Researcher: A tryptophan lies on a strand of the target site, among neighbours that include a histidine and a methionine. The target is a bacterial integron cassette protein, with a VCH-CASS1 chain domain.

Target sequence: MKSVDYLVRVHLLPQDLALAIKDENDRLYDTAKLYSFLIESNLLWRVWSIDTYGRVWVEINFVNDDDEEEFHTLMLDPGTYKEVEYDTYQVLET

Starting minibinder: MKESDLSPRMQKALKEIIKEWLEDGGNGPVDIYKAFFTDEELKELKSVIASEYGIRDVRLKRKKQ

Co-folded model of the target and the binder:
């Protein structure tokens, strides 16, 4: 069973979200925008939880327009992200 | 996990969560007040929300409405 202590890089917008981002009235529009942000940022994202079907949920925190923190968990579709291994030499040198 | 796999209490909670999401326009993240649920219950809710409703984004809130 996968641990929740790894990072991922998101590189692909799932097909349904790729359609949804073209229509601001699509109920998935905002989700598609958030997913696209993950891709465009090219940042590493921490896996927050793994659900009962083994699906990966990442943690996304930001400050909104009202200066309030928002805490989101976002499910990533299989095949849209890659697990990132970091160099254990860097960990051990401390 | 399916909605029918949840306890009756959690099924009722899910229905209320989805009702509020629809009243807010049925777009964007689903809001869950984490103080009402254990970590295990949150994991179950996220699983059902994604599987049954196709919603990938859950916003965890700390304050009551």
């Amino acid at each position: 069973m996968k641990s929740v202590d790894y990072l991922v890089r998101v590189h692909l917008l799932p097909q349904d979200l790729a359609l949804a981002i073209k229509d601001e009235n699509d109920r998935l529009y905002d989700t598609a925008k958030l997913y696209s942000f993950l891709i465009e940022s090219n940042l590493l994202w921490r896996v927050w939880s793994i659900d009962t079907y083994g699906r990966v949920w990442v943690e996304i925190n930001f400050v909104n327009d009202d200066d309030e923190e928002e805490f989101h968990t976002l499910m990533l579709d299989p095949g849209t992200y890659k697990e990132v291994e970091y160099d254990t030499y860097q960990v051990l040198e401390t | 996990m399916k909605e029918s796999d949840l306890s009756p209490r959690m099924q009722k909670a899910l229905k209320e969560i989805i009702k509020e999401w629809l009243e807010d326009g049925g777009n964007g993240p689903v809001d869950i007040y984490k103080a009402f649920f254990t970590d295990e219950e949150l994991k179950e809710l996220k699983s059902v929300i994604a599987s049954e409703y196709g919603i990938r984004d859950v916003r965890l809130k700390r304050k009551k409405q």

Modeller: That is the target's Trp57. Every structure and binding effect here comes from computation, not experiment.

Researcher: What does the binder mutation Arg56Gln do to affinity?

Modeller: It sharply reduces predicted affinity, leaving no reliable binding pose. Arg56 forms salt bridges with the target's Asp16 and Asp77, lies against Leu17, Thr31 and Met75, and pairs its backbone with Met75. Shorter, neutral glutamine presumably cannot satisfy that acidic patch.

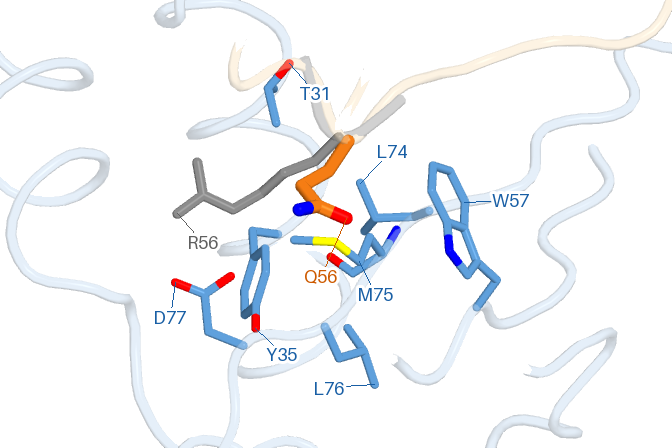
Arg56Gln overlaid on the baseline pose near target Thr31, Met75 and Asp77, with the old side chain gray, the new one orange and target residues blue. Here and below, any dashes link polar atoms that lie close in one sampled model; a bond that most other predictions lack is treated as absent in the text.

Researcher: Does Asn27Lys+Ser51Asn bind better or worse than the baseline?

Modeller: Neither; predicted binding is about equal. Lys27 still rests on the target's Arg27 but loses asparagine's hydrogen bond to its backbone. Asn51 keeps serine's hydrogen bond to target Arg55 and adds contact with target Tyr53. The starting design remains the baseline.

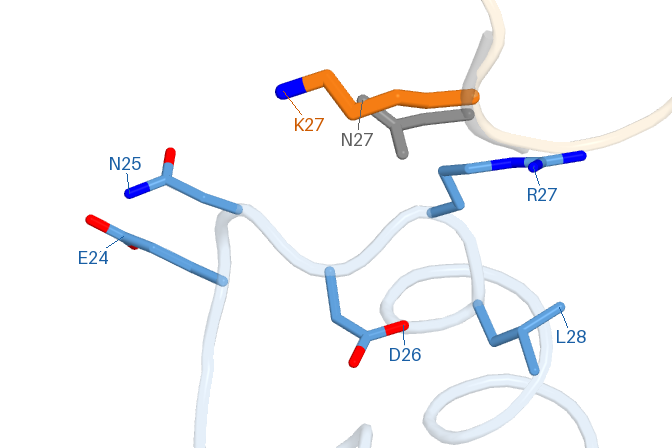
Asn27Lys beside target Asn25, Asp26 and Arg27.

Researcher: Does Asp57Asn+Arg59Ala favour or disfavour binding?

Modeller: It disfavours binding in the model. Asn57 keeps the hydrogen bond to target His72 but no longer packs against His72 or Leu74. Ala59 still touches His72 but gives up arginine's salt bridge to target Glu70. Either loss could be responsible.

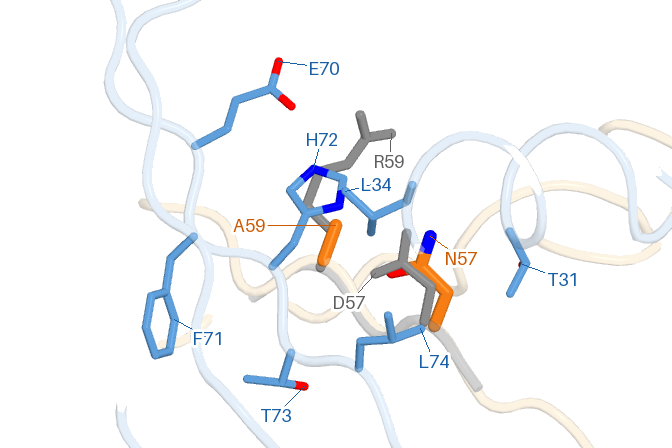
Asp57Asn+Arg59Ala near target Glu70, His72 and Leu74.

Researcher: Ala50Val+Tyr53Ile would impair recognition of the target. True?

Modeller: True, severely: the prediction finds no dependable pose. Ala50 sits against target Trp57, where valine may be too bulky, and the binder's Tyr53 makes a backbone hydrogen bond with target Arg27. The mutations' effects cannot be separated.

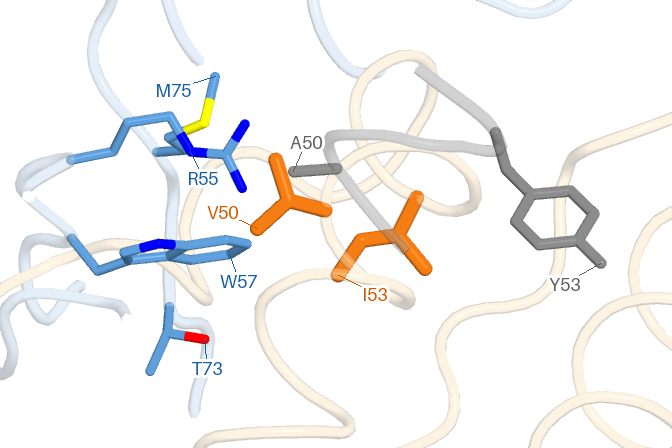
Ala50Val+Tyr53Ile overlaid on the baseline pose near target Arg55, Trp57 and Met75.

Researcher: True or false: Ser51Ala makes a weaker binder.

Modeller: False; computed binding barely shifts. The hydrogen bond to target Arg55 gives way to packing against target Tyr53, so the hydroxyl seems dispensable here. The baseline stays.

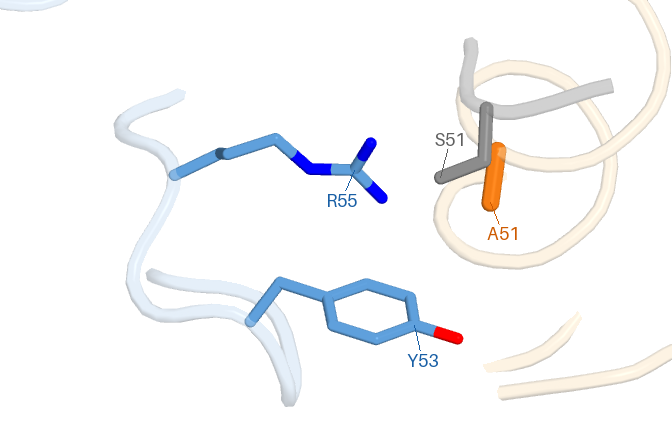
Ser51Ala beside target Tyr53 and Arg55.

Researcher: Weaker or stronger with Lys46Arg+Leu60Glu?

Modeller: Predicted to be much weaker, with no trustworthy pose. Lys46 hydrogen-bonds to target Ser49 and lies on Trp57, while Leu60 pairs its backbone with target Phe71 and packs against it. Putting a charge in that nonpolar contact is a plausible cause, though Arg46 may contribute.

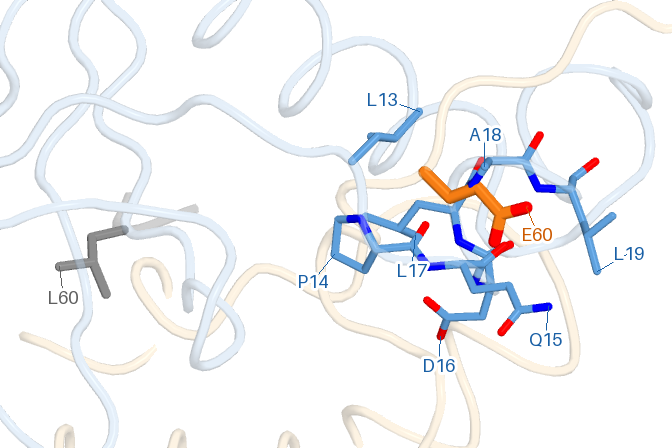
Leu60Glu overlaid on the baseline pose, with target residues Leu13 to Leu19 drawn.

Researcher: What does Asp39Arg+Asp57His do to affinity?

Modeller: It raises predicted affinity, and this mutant becomes the baseline. Asp39 has no lasting target contact, whereas Arg39 lies on target Trp48 and hydrogen-bonds to its backbone. The binder's Leu42 and Lys43 now reach that ring too. His57 keeps the hydrogen bond to target His72 and the contact with Leu74, and adds a hydrogen bond to Thr31 and packing on Thr31 and Leu34. Its ring seems suited to this partly polar, partly greasy patch. Some contacts go, including Ala50 on target Trp57, and either mutation could drive the gain.

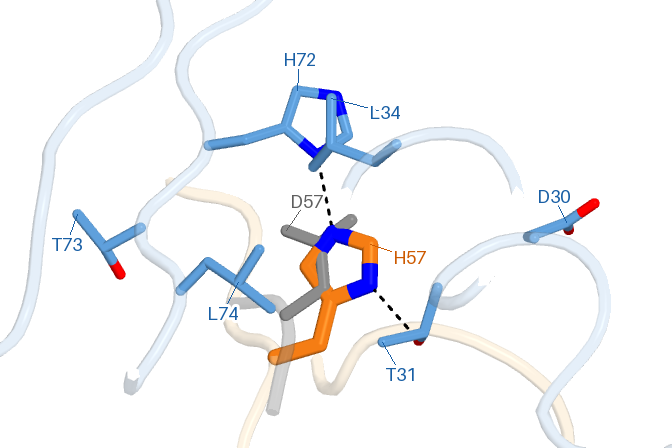
Asp57His among target Thr31, Leu34, His72 and Leu74.

Researcher: Is Arg39Leu+Lys43Phe better or worse than the new baseline?

Modeller: Far worse in the model, which cannot place the binder reliably. Arg39 and Lys43 both lie against target Trp48, with Lys43 also touching Ser49. Long, flexible, positive side chains may suit that spot better than hydrophobic ones, and leucine cannot supply arginine's side-chain hydrogen bond.

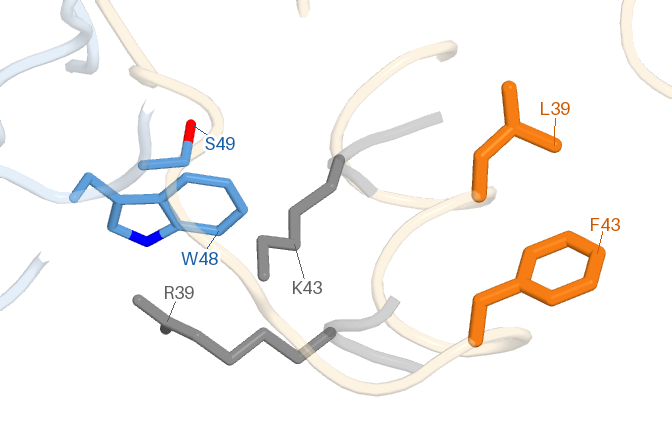
Arg39Leu+Lys43Phe overlaid on the baseline pose beside target Trp48 and Ser49.

Researcher: Does Leu42Ile+Ile55Thr+Val58Ala favour or disfavour binding?

Modeller: It strongly disfavours predicted binding. Ile42 loses leucine's contact with target Trp48. Ala58 keeps its backbone pairing with target Thr73 but no longer packs on Trp57, which position 55 only grazes before and after. Thinner packing on the tryptophans probably explains the drop.

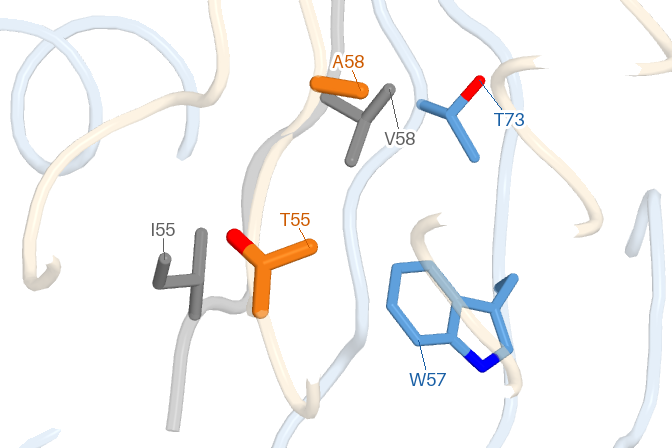
Ile55Thr+Val58Ala near target Trp57 and Thr73.

Researcher: Ser51Val would impair recognition. True?

Modeller: True, according to the prediction. Val51 loses the hydrogen bond to target Arg55 and only brushes it and Tyr53, while the binder's Ser47 also loses its bond to Arg55. Alanine is tolerated in the starting design without the hydroxyl, so valine's branched shape within the helix is the likelier trouble.

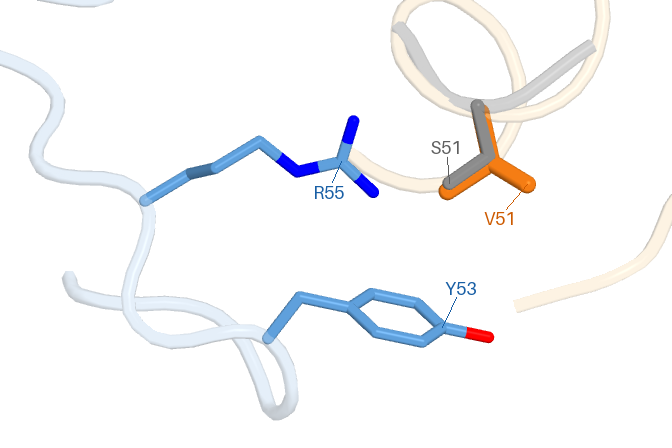
Ser51Val beside target Tyr53 and Arg55.

Researcher: True or false: Arg39Glu makes a weaker binder.

Modeller: True, it is modelled as weaker. Glu39 hardly reaches target Trp48, the hydrogen bond to that backbone disappears, and the binder's Leu42 leaves the ring. Glutamate has no donor to offer a backbone carbonyl, which may be why.

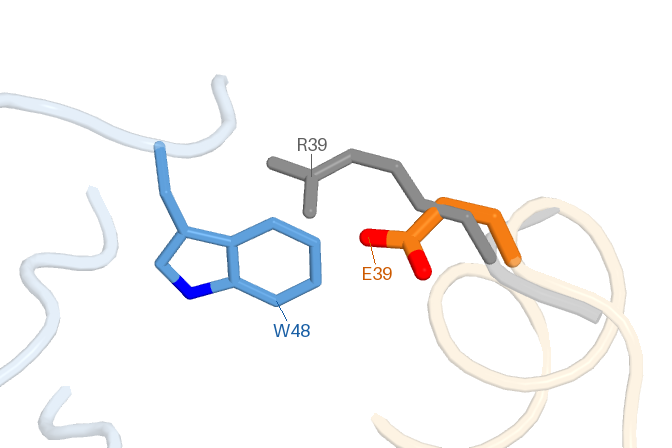
Arg39Glu beside target Trp48.

Researcher: Weaker or stronger with Arg39Gln?

Modeller: Weaker, as computed. Gln39 still packs on target Trp48 but lacks the hydrogen bond, and the binder's Leu42 and Lys43 both come off the ring. Merely avoiding a negative charge seems insufficient; arginine's reach or positive charge probably helps.

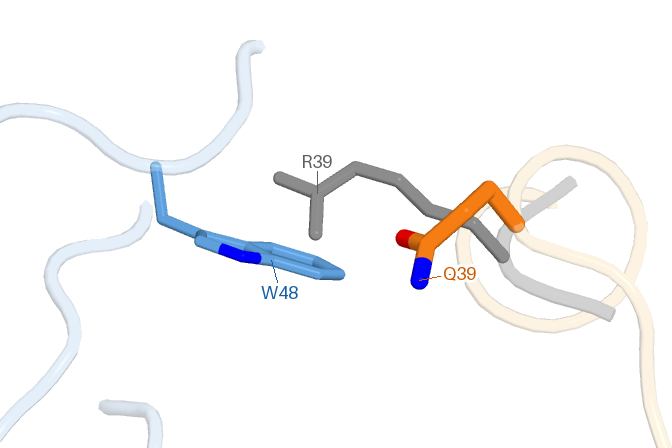
Arg39Gln beside target Trp48.

Researcher: What does Lys34Arg+Arg39Glu+Ser51Asp do to affinity?

Modeller: It greatly reduces predicted affinity. Asp51 turns a hydrogen bond with target Arg55 into a salt bridge, but Glu39 has no stable target contact. Arg34, like the lysine, only skims target Phe71, and now Glu59 too. Arg39Glu is already harmful alone, and the new salt bridge does not rescue this combination.

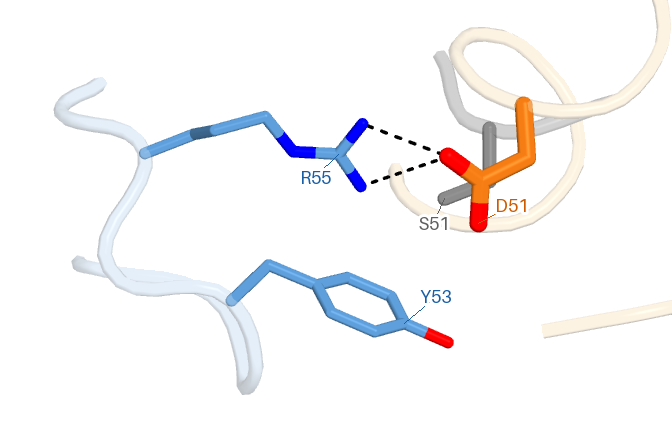
Ser51Asp beside target Tyr53 and Arg55.

Researcher: Is Arg39Asn+Ser47Thr better or worse than the baseline?

Modeller: Worse, by prediction. Asn39 loses hold of target Trp48, as does the binder's Leu42. Thr47 lacks serine's backbone hydrogen bond to target Arg55 and makes only faint contact with it and Asp51. Both changes could cost something.

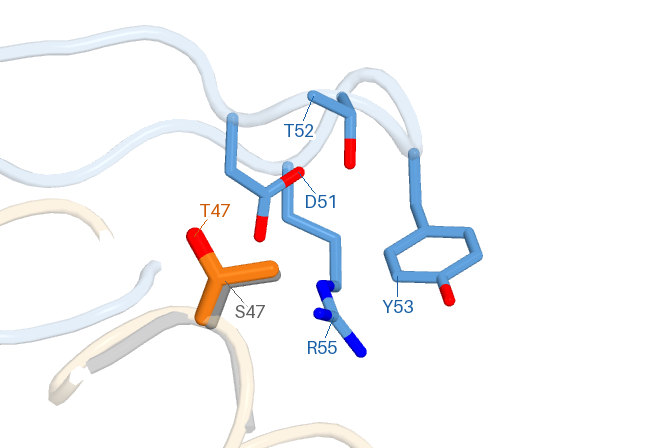
Ser47Thr near target Asp51, Thr52, Tyr53 and Arg55.

Researcher: Does Asn27Lys alone favour or disfavour binding?

Modeller: It favours predicted binding and joins the baseline. In this background, asparagine and lysine both simply rest on target Arg27, and the new contact is elsewhere, between the binder's Leu60 and target Trp48. The local contacts don't explain the gain. The earlier neutral result involves a different baseline and includes Ser51Asn.

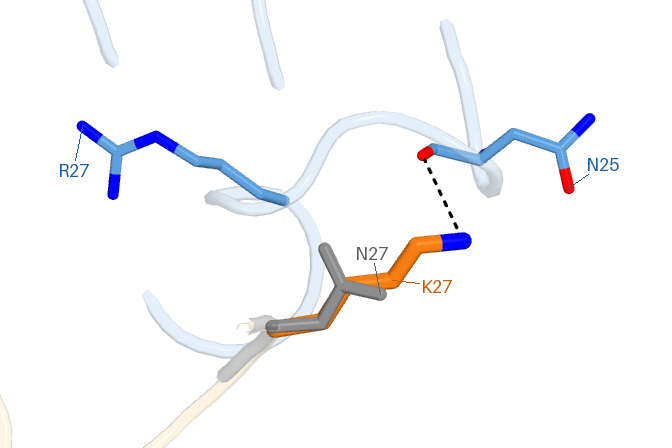
Asn27Lys beside target Asn25 and Arg27.

Researcher: Phe36Leu+Lys46Val+Ser47Glu would impair recognition. True?

Modeller: Not true; recognition is expected to improve, so these mutations are kept. Glu47 retains the backbone hydrogen bond to target Arg55, adds hydrogen bonds to Thr52 and its backbone, and packs along Asp51, Thr52 and Tyr53. That may outweigh its closeness to the like-charged Asp51. Val46 loses lysine's hydrogen bond to target Thr73 but still packs on Trp48 and Trp57, and the binder's Ala50 returns to Trp57. Position 36 has no persistent target contact either way, and Arg39 now leaves Trp48. No single mutation can take the credit.

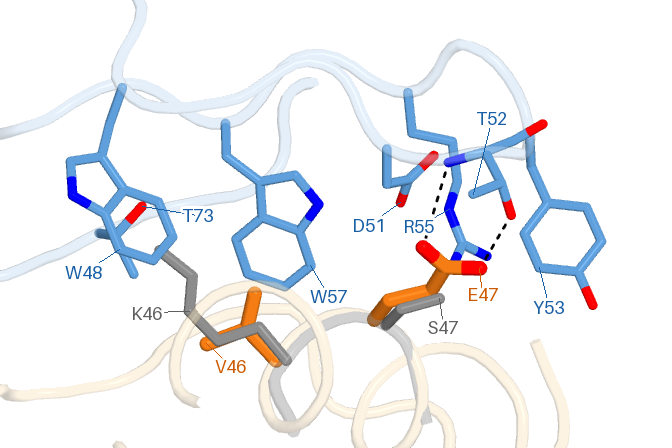
Lys46Val+Ser47Glu near target Trp48, Asp51, Thr52, Tyr53, Arg55 and Trp57.

Researcher: Which design is best overall?

Modeller: This last mutant, carrying Asn27Lys+Phe36Leu+Asp39Arg+Lys46Val+Ser47Glu+Asp57His. It is predicted to bind far better than the start, with a confidently modelled interface.

Final sequence: MKESDLSPRMQKALKEIIKEWLEDGGKGPVDIYKALFTREELKELVEVIASEYGIRHVRLKRKKQ

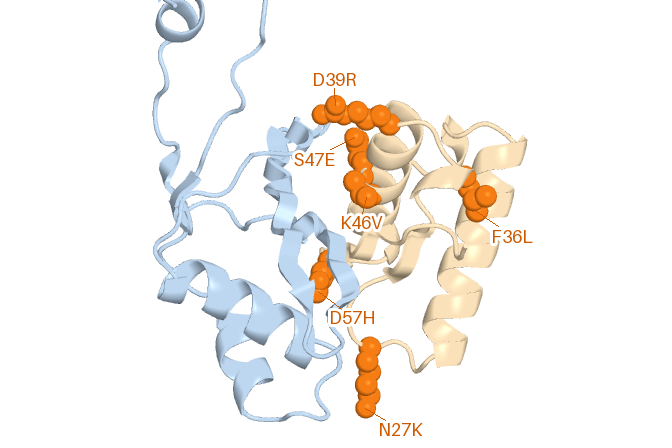
The final complex, with the target pale blue, the binder pale orange and side chains that differ from the start as orange spheres.

Researcher: What does this target want from a binder?

Modeller: The predictions favour arginine at binder position 56, facing the target's Asp16 and Asp77, followed by a strand pairing with target Thr73 and Phe71. Along it, the best design has His57 by target Thr31 and His72, Val58 against Thr73, Arg59 by Glu70, and nonpolar Leu60.

On the binder's helix, they favour Leu42, Lys43, Val46 and a small Ala50 covering the target's tryptophans, with Glu47 reaching the Thr52 loop. Arginine is preferred at 39, although its contact is absent from the final model, and lysine at 27, for unclear reasons. Several of these choices are supported only in combination.

They argue against glutamine at 56, glutamate or glutamine at 39, and valine at 51. Less certainly, avoid a charge at 60 and reduced packing against the target's Trp48 and Trp57.